Mutating an antibody Fv against a LuxR family regulator

The target, a LuxR family transcriptional regulator from Catenovulum, possibly one domain of it: MLKGLQLLTQREKQVVELILKGYSNKKIANILYVSERTIKFHCSNIYAKCEVGNRNQLFSLLSPSVRIVV

The starting antibody Fv: VH: QVQLQETGGGLVQPGGSMKISCVTSGFFFIVYYMSWVRQSPGKGLEWVAEIQTEARGGTTYYAPSVKGRFTVSRDDSQNMVYLQMNNLRAEDTGIYYCAQFDAYLQYYDYWGQGTTVTVSS VL: DIVLTQTPLTLPVSPGQRATISCRASQSLLYKGKNLLNWYQQKPGQPPKLLVHAASKLESGVPARFSGSGSGTDFTLTIHPVEPEDFATYYCQQVLSIPLTFGGGTKLEIK

Folding the sequences together gives this model.
């Protein structure tokens, strides 16, 4: 699952980092000095490489909650 | 190439303080939990501390033997992990490994070579 | 805390033989259908290296002569046939609950 991250370009990693901070595509576009259409294109490639269908699934993949305190 | 390298170990007196560091490269640091695991001839492998990702709130956990004395931290911009160790005791002596924890699959994938901390008079 | 008891502490074998290493947990490691137990190999002067995760999932690049089995509280690492490069110390680890804990280790030695 996390092996798909090895396929990400540096730009795609920047987009993932900003997604994990909770930023919208519009805000990510402003931060990276590109169009919102360009961010949607990067997101589509990220979802394909990570084998997820959408932003919520990407967040669940990359932010798992696994600690059980017994 | 995945690399983890610990630095900052050495000799310290009981009651003293020391900070060790781990420099990482070759993997997407911000999506991995990072841990410190130590090893000594008398006690084998002992998990010491974990720091989770920013997406998980930067949450930290500690072994009972070090809680209150040790602080783990990370710098995602520099791909660094740190362990601040205060009020050191003889039983803290050992090799300290920095290890990358895959939180999805739940194992330590990559480890550094370790840095030796010796707590002795 | 979950205690992991490994047996034997030292296991002398000859190359070509079967080695069987046991790890017993003080409580079940089964969570949502997954046994949260890992096996690591450590050679002198090196950090541990992952062999098996989820009790039975062999890590990529690990030779097929290694296998993990067991469920709940009783787990086994099997090496067959033992090769000269397999003489090392083996550790089990639970990742069910904090504090994460390791077994005491089993040293595989040439007979």
């Amino acid at each position: 699952m996390l092996k798909g991250l090895q396929l990400l370009t540096q730009r795609e990693k920047q987009v993932v980092e900003l997604i994990l901070k909770g930023y919208s595509n519009k805000k990510i576009a402003n931060i990276l000095y590109v169009s919102e259409r360009t961010i949607k294109f990067h997101c589509s490639n990220i979802y394909a490489k990570c084998e997820v269908g959408n932003r919520n699934q990407l967040f669940s993949l990359l932010s798992p909650s696994v600690r059980i305190v017994v | 190439q995945v690399q983890l390298q610990e630095t900052g170990g050495g000799l310290v007196q009981p009651g003293g303080s020391m900070k060790i560091s781990c420099v990482t490269s070759g993997f997407f640091f911000i999506v991995y939990y990072m841990s410190w695991v130590r090893q000594s001839p008398g006690k084998g492998l002992e998990w010491v501390a974990e720091i989770q990702t920013e997406a998980r709130g930067g949450t930290t956990y500690y072994a009972p033997s070090v809680k209150g004395r040790f602080t783990v931290s990370r710098d995602d911009s520099q791909n660094m992990v740190y362990l601040q160790m205060n009020n050191l005791r003889a039983e803290d002596t050992g090799i300290y490994y920095c290890a990358q924890f895959d939180a999805y699959l739940q194992y330590y994938d990559y480890w550094g070579q370790g840095t030796t901390v010796t707590v002795s008079s | 805390d979950i205690v992991l008891t490994q047996t034997p502490l030292t296991l002398p074998v000859s190359p070509g033989q079967r080695a069987t290493i046991s790890c017993r947990a003080s409580q079940s490691l089964l969570y949502k259908g997954k046994n949260l137990l890992n096996w690591y190999q450590q050679k002198p002067g090196q950090p541990p290296k992952l062999l098996v995760h989820a009790a039975s999932k062999l890590e990529s690049g690990v030779p097929a002569r290694f296998s993990g089995s067991g469920s709940g509280t009783d787990f086994t690492l099997t090496i067959h046939p033992v090769e000269p490069e397999d003489f090392a110390t083996y550790y089990c680890q639970q990742v069910l609950s904090i504090p994460l804990t390791f077994g005491g280790g089993t040293k595989l030695e040439i007979k």

The site joins a helical patch on the target, including Leu5, Lys13, Val16 and Glu17, to its N-terminus and a C-terminal loop carrying Pro64 and Arg67. Numbering is sequential along each chain. All structures and effects on binding come from a prediction model, not from measurement.

Round 1 puts tryptophan in place of heavy-chain Phe28, glutamine in place of Ala55 and glutamine in place of Tyr104. Phe28 lies against target Leu5, Lys13 and Val16, Ala55 grazes target Ser63, and Tyr104 meets target Met1, Leu2 and Leu61. The combination is predicted to weaken binding. The model cannot place it reliably, and no single mutation can be blamed.

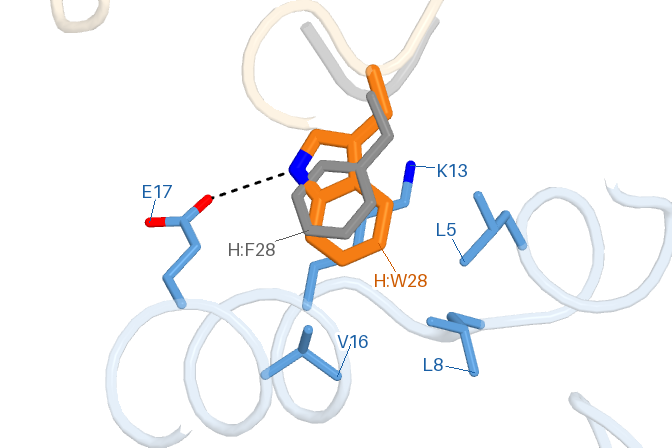
Tryptophan in place of heavy-chain Phe28 near target Leu5, Lys13 and Val16, with the old side chain gray, the new one orange and target residues blue. The close-ups each come from a single predicted structure, whose polar contacts are dashed; the description keeps to bonds found in a majority of the models.

Round 2 tries only glutamine in place of heavy-chain Ala55, beside target Ser63. This is expected to reduce affinity, so the starting Fv remains the working design. With no dependable pose, the cause is unclear.

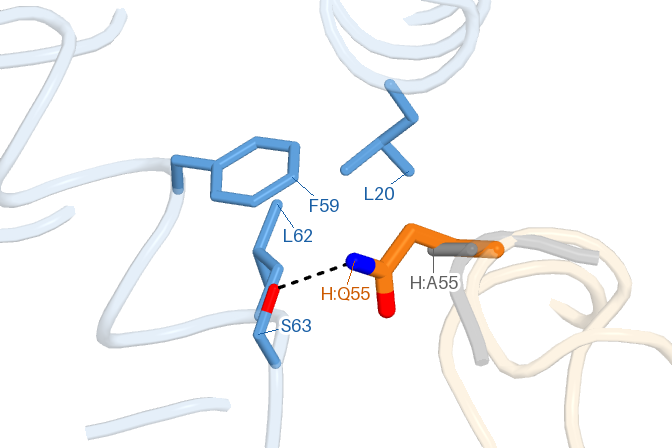
Glutamine in place of heavy-chain Ala55, with target Leu20, Phe59, Leu62 and Ser63.

Round 3 pairs that glutamine with tyrosine in place of heavy-chain Ile30, which rests on target Glu17. The pair is predicted to improve binding and becomes the working design. Tyr30 keeps the Glu17 contact, and both new residues reach target Leu20, although heavy-chain Phe28 leaves target Leu5 and heavy-chain Arg56 leaves target Ser63. Since glutamine alone fares worse, the tyrosine appears to make the difference, perhaps by covering more of the helix.

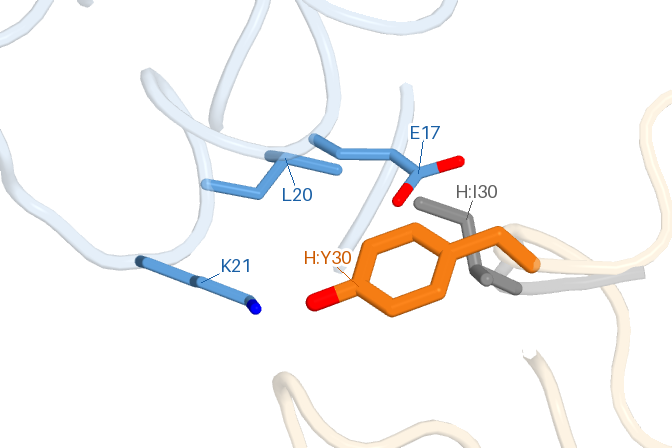
Tyrosine in place of heavy-chain Ile30, with target Glu17, Leu20 and Lys21.

Round 4 introduces lysine in place of heavy-chain Gly26, which skims target Gln6, and leucine in place of Phe28, now against target Leu8, Lys13 and Val16. By the model, this variant is far less likely to bind. Its pose is uncertain; losing either the ring's surface or glycine's backbone freedom could be responsible.

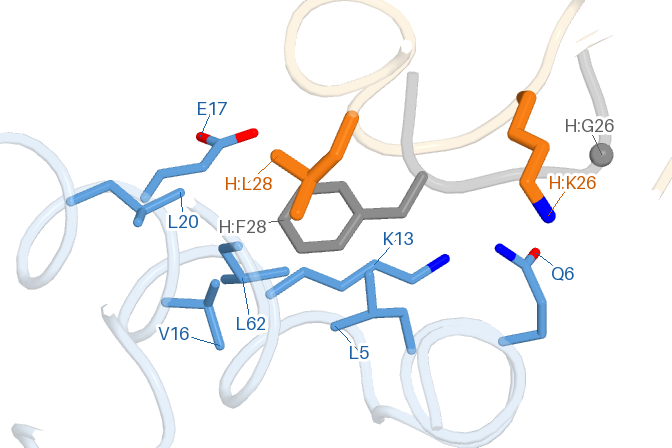
Leucine and lysine in place of heavy-chain Phe28 and Gly26, with target residues including Gln6, Lys13 and Val16.

Round 5 has valine in place of heavy-chain Tyr30, which covers target Glu17 and Leu20, and tyrosine in place of light-chain Ile98, which touches target Arg67 and forms a backbone hydrogen bond with Ile68. Together they are predicted to be strongly deleterious. No reliable pose emerges. Valine may be too short, or the new ring may crowd the target loop.

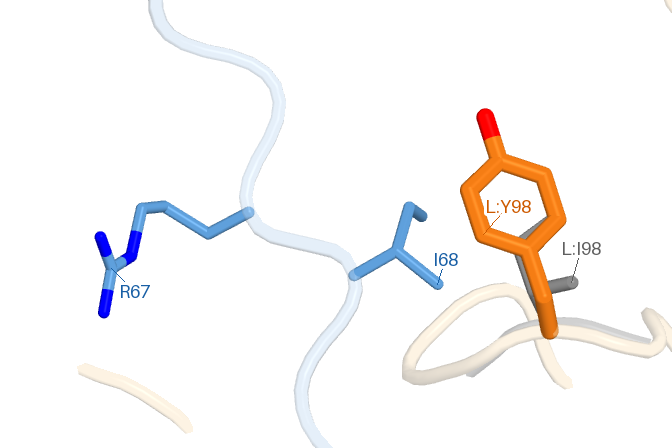
Tyrosine in place of light-chain Ile98, with target Arg67 and Ile68.

Round 6 places aspartate in place of heavy-chain Glu50, the salt-bridge partner of target Arg67, and glutamate in place of light-chain Leu100, which lines the same arginine. Affinity is expected to fall sharply, and the model settles on no pose. Aspartate may lack the reach, or a second acid may be costly to bury.

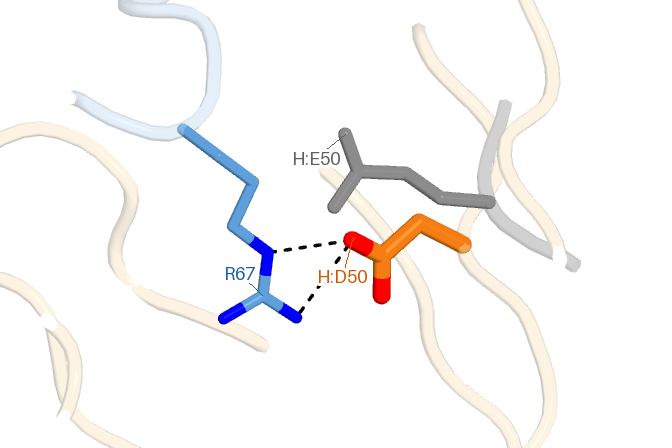
Aspartate in place of heavy-chain Glu50, with target Arg67.

Round 7 tests lysine in place of heavy-chain Phe28, the ring against target Leu8, Lys13 and Val16. It is predicted to impair binding severely. The pose is unresolved, but a positive charge plausibly sits badly among nonpolar groups and beside another lysine.

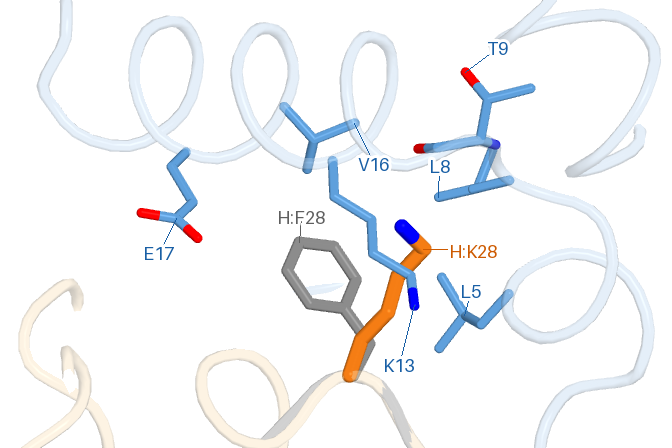
Lysine in place of heavy-chain Phe28, laid onto the earlier design's pose near target Leu8, Lys13 and Val16.

Round 8 uses glutamine in place of heavy-chain Tyr104, which now only brushes target Leu2 and Pro64. The mutation is predicted to be beneficial and joins the working design. Gln104 lightly touches target Ser60, Leu61 and Pro64; heavy-chain Tyr33 gains target Val66, while light-chain Leu100 loses target Arg67. Removing an underused ring may let neighbours settle, though these contacts explain little.

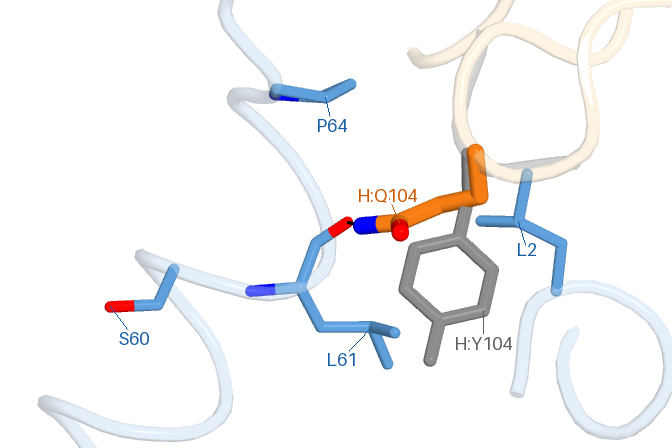
Glutamine in place of heavy-chain Tyr104, with target Leu2, Ser60, Leu61 and Pro64.

Round 9 puts tyrosine in place of heavy-chain Phe28, which currently contacts target Leu8, Lys13, Val16 and Glu17. The model makes this variant much less likely to bind and cannot position it with confidence. The added hydroxyl may point where it has neither room nor a partner.

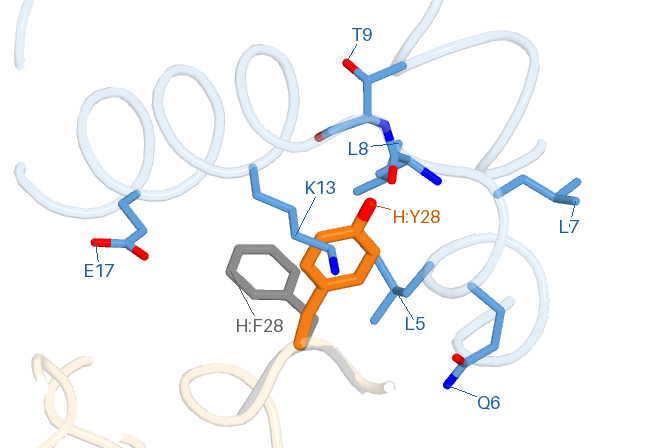
Tyrosine in place of heavy-chain Phe28, laid onto the earlier design's pose near target Leu8, Lys13 and Glu17.

Round 10 combines tryptophan in place of heavy-chain Phe28, on that same patch, serine in place of Tyr32, which touches target Leu5, and tyrosine in place of Gly58, which has no lasting contact. The trio is predicted to strengthen binding greatly and is carried forward. Trp28 keeps the ring's contacts and adds a hydrogen bond to target Glu17, while Ser32 and Tyr58 make no steady contact. Heavy-chain Gln55 now hydrogen-bonds to the backbone of target Leu62, heavy-chain Arg56 and Leu105 gain contacts, and heavy-chain Val31 leaves Leu62. Indole offers a broad nonpolar face plus a donor, which seems apt here, but the credit cannot be divided, and round 1 also contained this tryptophan.

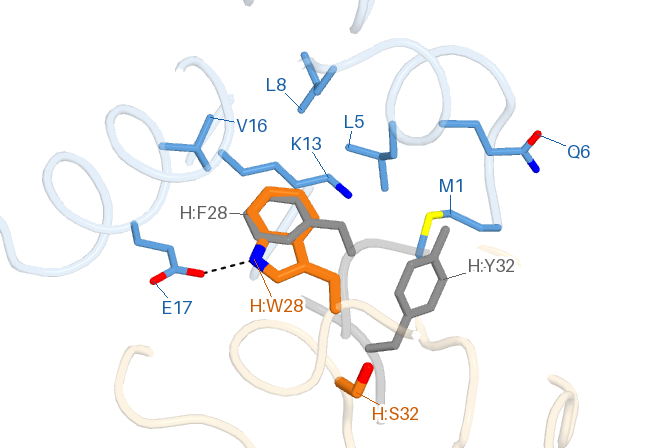
Tryptophan and serine in place of heavy-chain Phe28 and Tyr32, with target residues including Leu5, Lys13, Val16 and Glu17.

Round 11 brings histidine in place of heavy-chain Ala103, against target Pro64, and arginine in place of Gln104, which now touches target Leu2 and Leu5 and hydrogen-bonds to the backbone of Leu61. A large reduction in affinity is expected. His103 still meets Pro64 and Arg104 touches Leu2 and Leu61, but the hydrogen bond disappears, as does heavy-chain Tyr33's hold on target Pro64 and Val66. The extra bulk may push the target loop away.

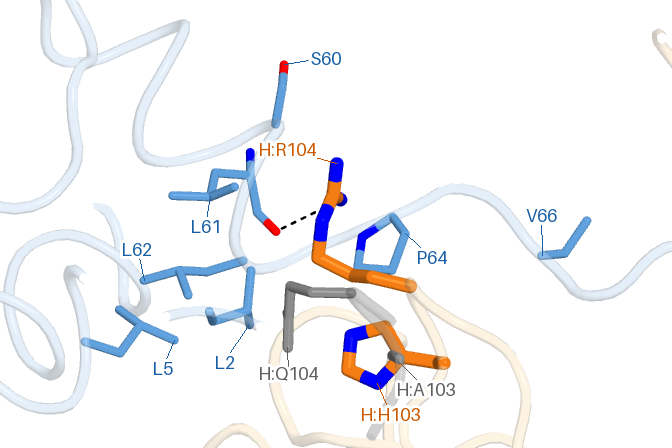
Arginine and histidine in place of heavy-chain Gln104 and Ala103, with target residues including Leu2, Leu61 and Pro64.

Round 12 tries serine in place of that same Gln104, with arginine in place of heavy-chain Tyr33, which hydrogen-bonds to the backbone of target Pro64 and lies against Val66. This is predicted to weaken binding greatly. Ser104, probably too short, loses contact, and Arg33 only grazes Val66. The pose shifts, and target Arg67 trades heavy-chain Glu50, Tyr61 and Phe101 for light-chain contacts that apparently do not compensate.

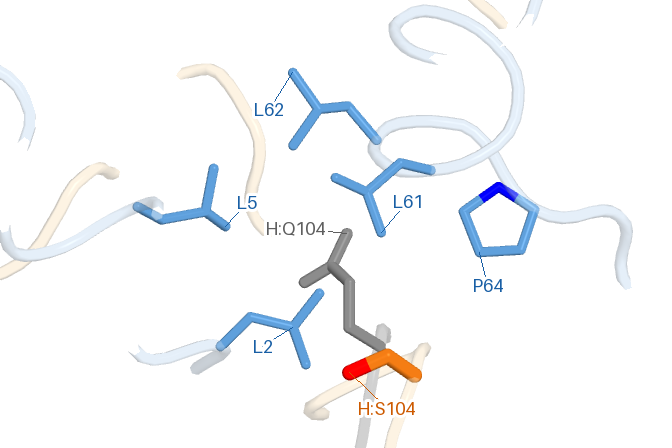
Serine in place of heavy-chain Gln104, with target Leu2, Leu5, Leu61, Leu62 and Pro64.

Round 13 puts phenylalanine in place of heavy-chain Tyr30, on target Glu17 and Leu20, glutamine in place of Glu50, paired with target Arg67, and aspartate in place of Gln52, which skims that arginine. The set is predicted to be highly deleterious. Phe30 keeps its contacts and adds target Lys21, but neither Gln50 nor Asp52 engages the target, and heavy-chain Ala103, Leu105 and Gln106 lose contacts. The missing salt bridge is a likely contributor.

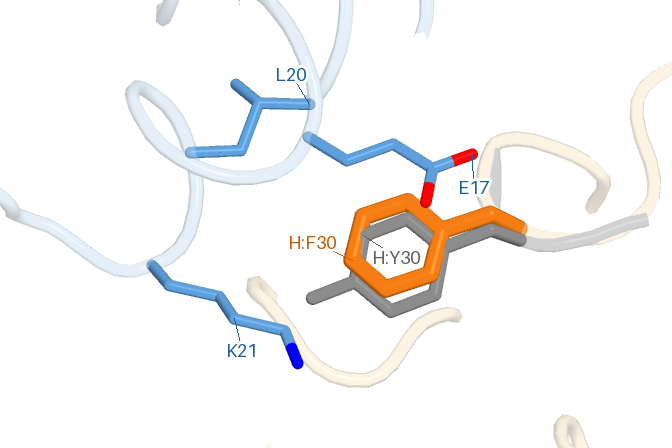
Phenylalanine in place of heavy-chain Tyr30, with target Glu17, Leu20 and Lys21.

Round 14 repeats phenylalanine in place of heavy-chain Tyr30, with glycine in place of Tyr58, which has no steady target contact. The pair is predicted to impair binding. Phe30 again covers target Glu17, Leu20 and Lys21, and Gly58 stays clear, but heavy-chain Glu54 loses a salt bridge to Lys21. Either mutation might unsettle the loop carrying Glu54.

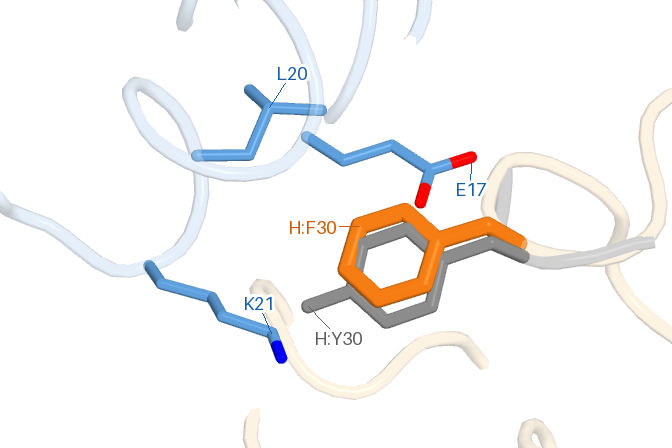
Phenylalanine in place of heavy-chain Tyr30, beside target Glu17, Leu20 and Lys21.

Round 15 has asparagine in place of heavy-chain Asp109, which brushes target Met1, lysine in place of light-chain Tyr31, on target Ile68, and glutamate in place of light-chain Ile98, on target Arg67. The net effect is predicted to be neutral, and the working design stands. Asn109 still brushes Met1, and Glu98 forms a salt bridge with Arg67. However, Lys31 loses Ile68, and heavy-chain Tyr61, Phe101 and Gln106 lose contacts with the target loop, so gains and losses may cancel.

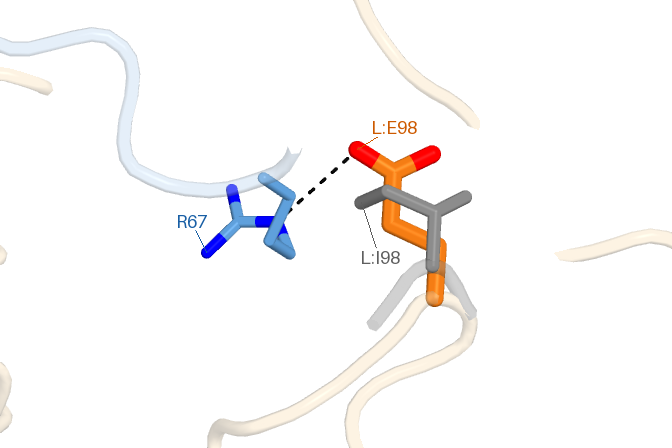
Glutamate in place of light-chain Ile98, with target Arg67.

Round 16 tests lysine in place of heavy-chain Val31, which only just reaches target Leu20. Predicted binding weakens drastically. No trustworthy pose shows why, but a long, charged side chain may be hard to accommodate beside the leucine.

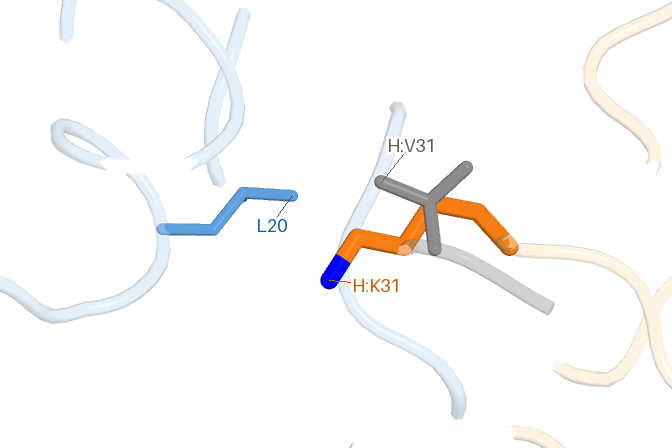
Lysine in place of heavy-chain Val31, with target Leu20.

Round 17 puts glutamate in place of heavy-chain Asp109, at the fringe of target Met1. Affinity is expected to stay about the same, and the mutation is not kept. Glu109 touches Met1 just as lightly, suggesting a peripheral position.

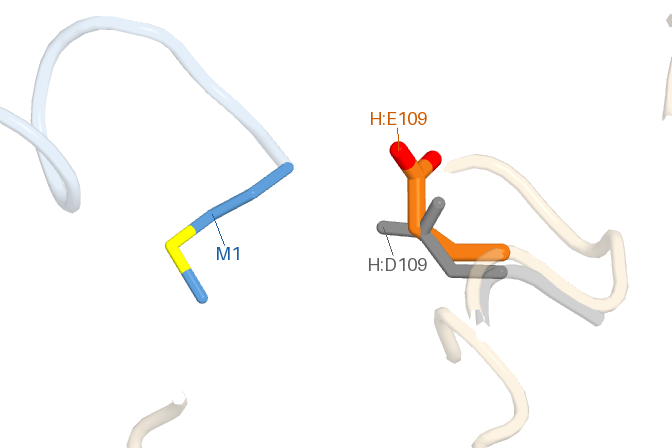
Glutamate in place of heavy-chain Asp109, with target Met1.

Round 18 isolates arginine in place of heavy-chain Tyr33, the partner of target Pro64 and Val66. By the model, binding becomes far less likely. Arg33 loses the hydrogen bond and scarcely reaches Val66. Despite new contacts from heavy-chain Tyr61 and light-chain Tyr31, heavy-chain Glu50 loses target Arg67 and heavy-chain Gln55 loses target Leu62 and Ser63. The tyrosine probably holds the target loop in position, and this mutation alone could account for round 12.

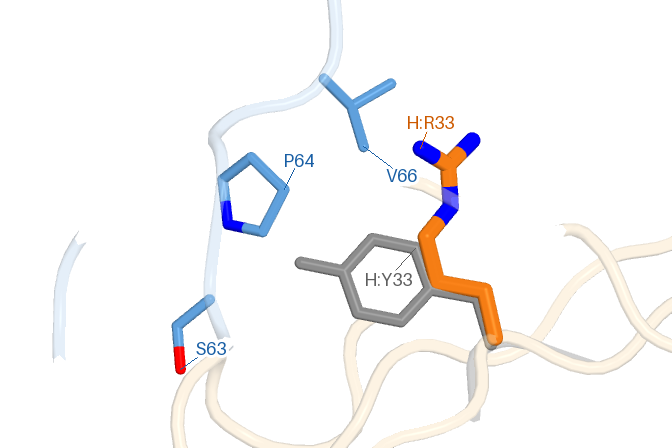
Arginine in place of heavy-chain Tyr33, with target Ser63, Pro64 and Val66.

The best design is that of round 10, predicted to bind far more strongly than the start, with a confidently modelled interface. It carries heavy-chain Trp28, Tyr30, Ser32, Gln55, Tyr58 and Gln104, and an unchanged light chain.

Its sequence: VH: QVQLQETGGGLVQPGGSMKISCVTSGFWFYVSYMSWVRQSPGKGLEWVAEIQTEQRGYTTYYAPSVKGRFTVSRDDSQNMVYLQMNNLRAEDTGIYYCAQFDAQLQYYDYWGQGTTVTVSS VL: DIVLTQTPLTLPVSPGQRATISCRASQSLLYKGKNLLNWYQQKPGQPPKLLVHAASKLESGVPARFSGSGSGTDFTLTIHPVEPEDFATYYCQQVLSIPLTFGGGTKLEIK

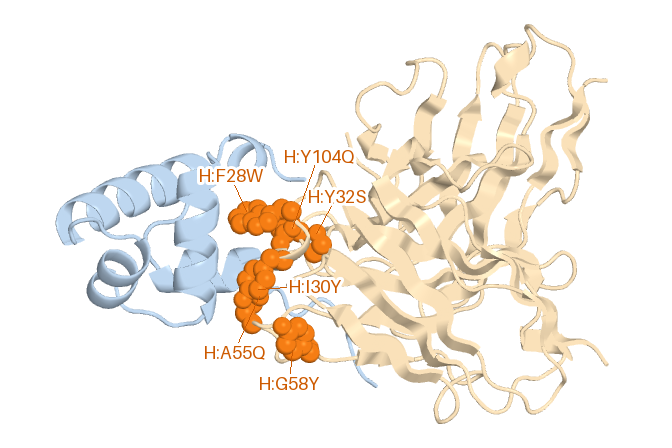
The final complex, with the target pale blue, the binder pale orange and side chains that differ from the start as orange spheres.

On the target helix from Lys13 to Lys21, the predictions favor aromatic cover: tyrosine at heavy-chain 30 and phenylalanine or tryptophan at 28, the latter favored only alongside Ser32 and Tyr58. Heavy-chain Glu54 pairs with target Lys21. Along the target backbone at Leu61, Leu62 and Pro64, they favor uncharged hydrogen-bond donors, namely heavy-chain Gln104, Gln55 and Tyr33, although both glutamines also appear in variants that fare worse. For target Arg67, they favor glutamate at heavy-chain 50, with heavy-chain Tyr61 and Phe101 and light-chain Ile98 and Leu100 around the arginine.

The predictions argue against lysine at heavy-chain 28 or 31, tyrosine at 28 and arginine at 33. Less certainly, since other mutations came along, they disfavor shortening heavy-chain 28 or 30, shortening or neutralizing Glu50, and adding bulk at 103 and 104. Heavy-chain 109 appears tolerant of conservative changes.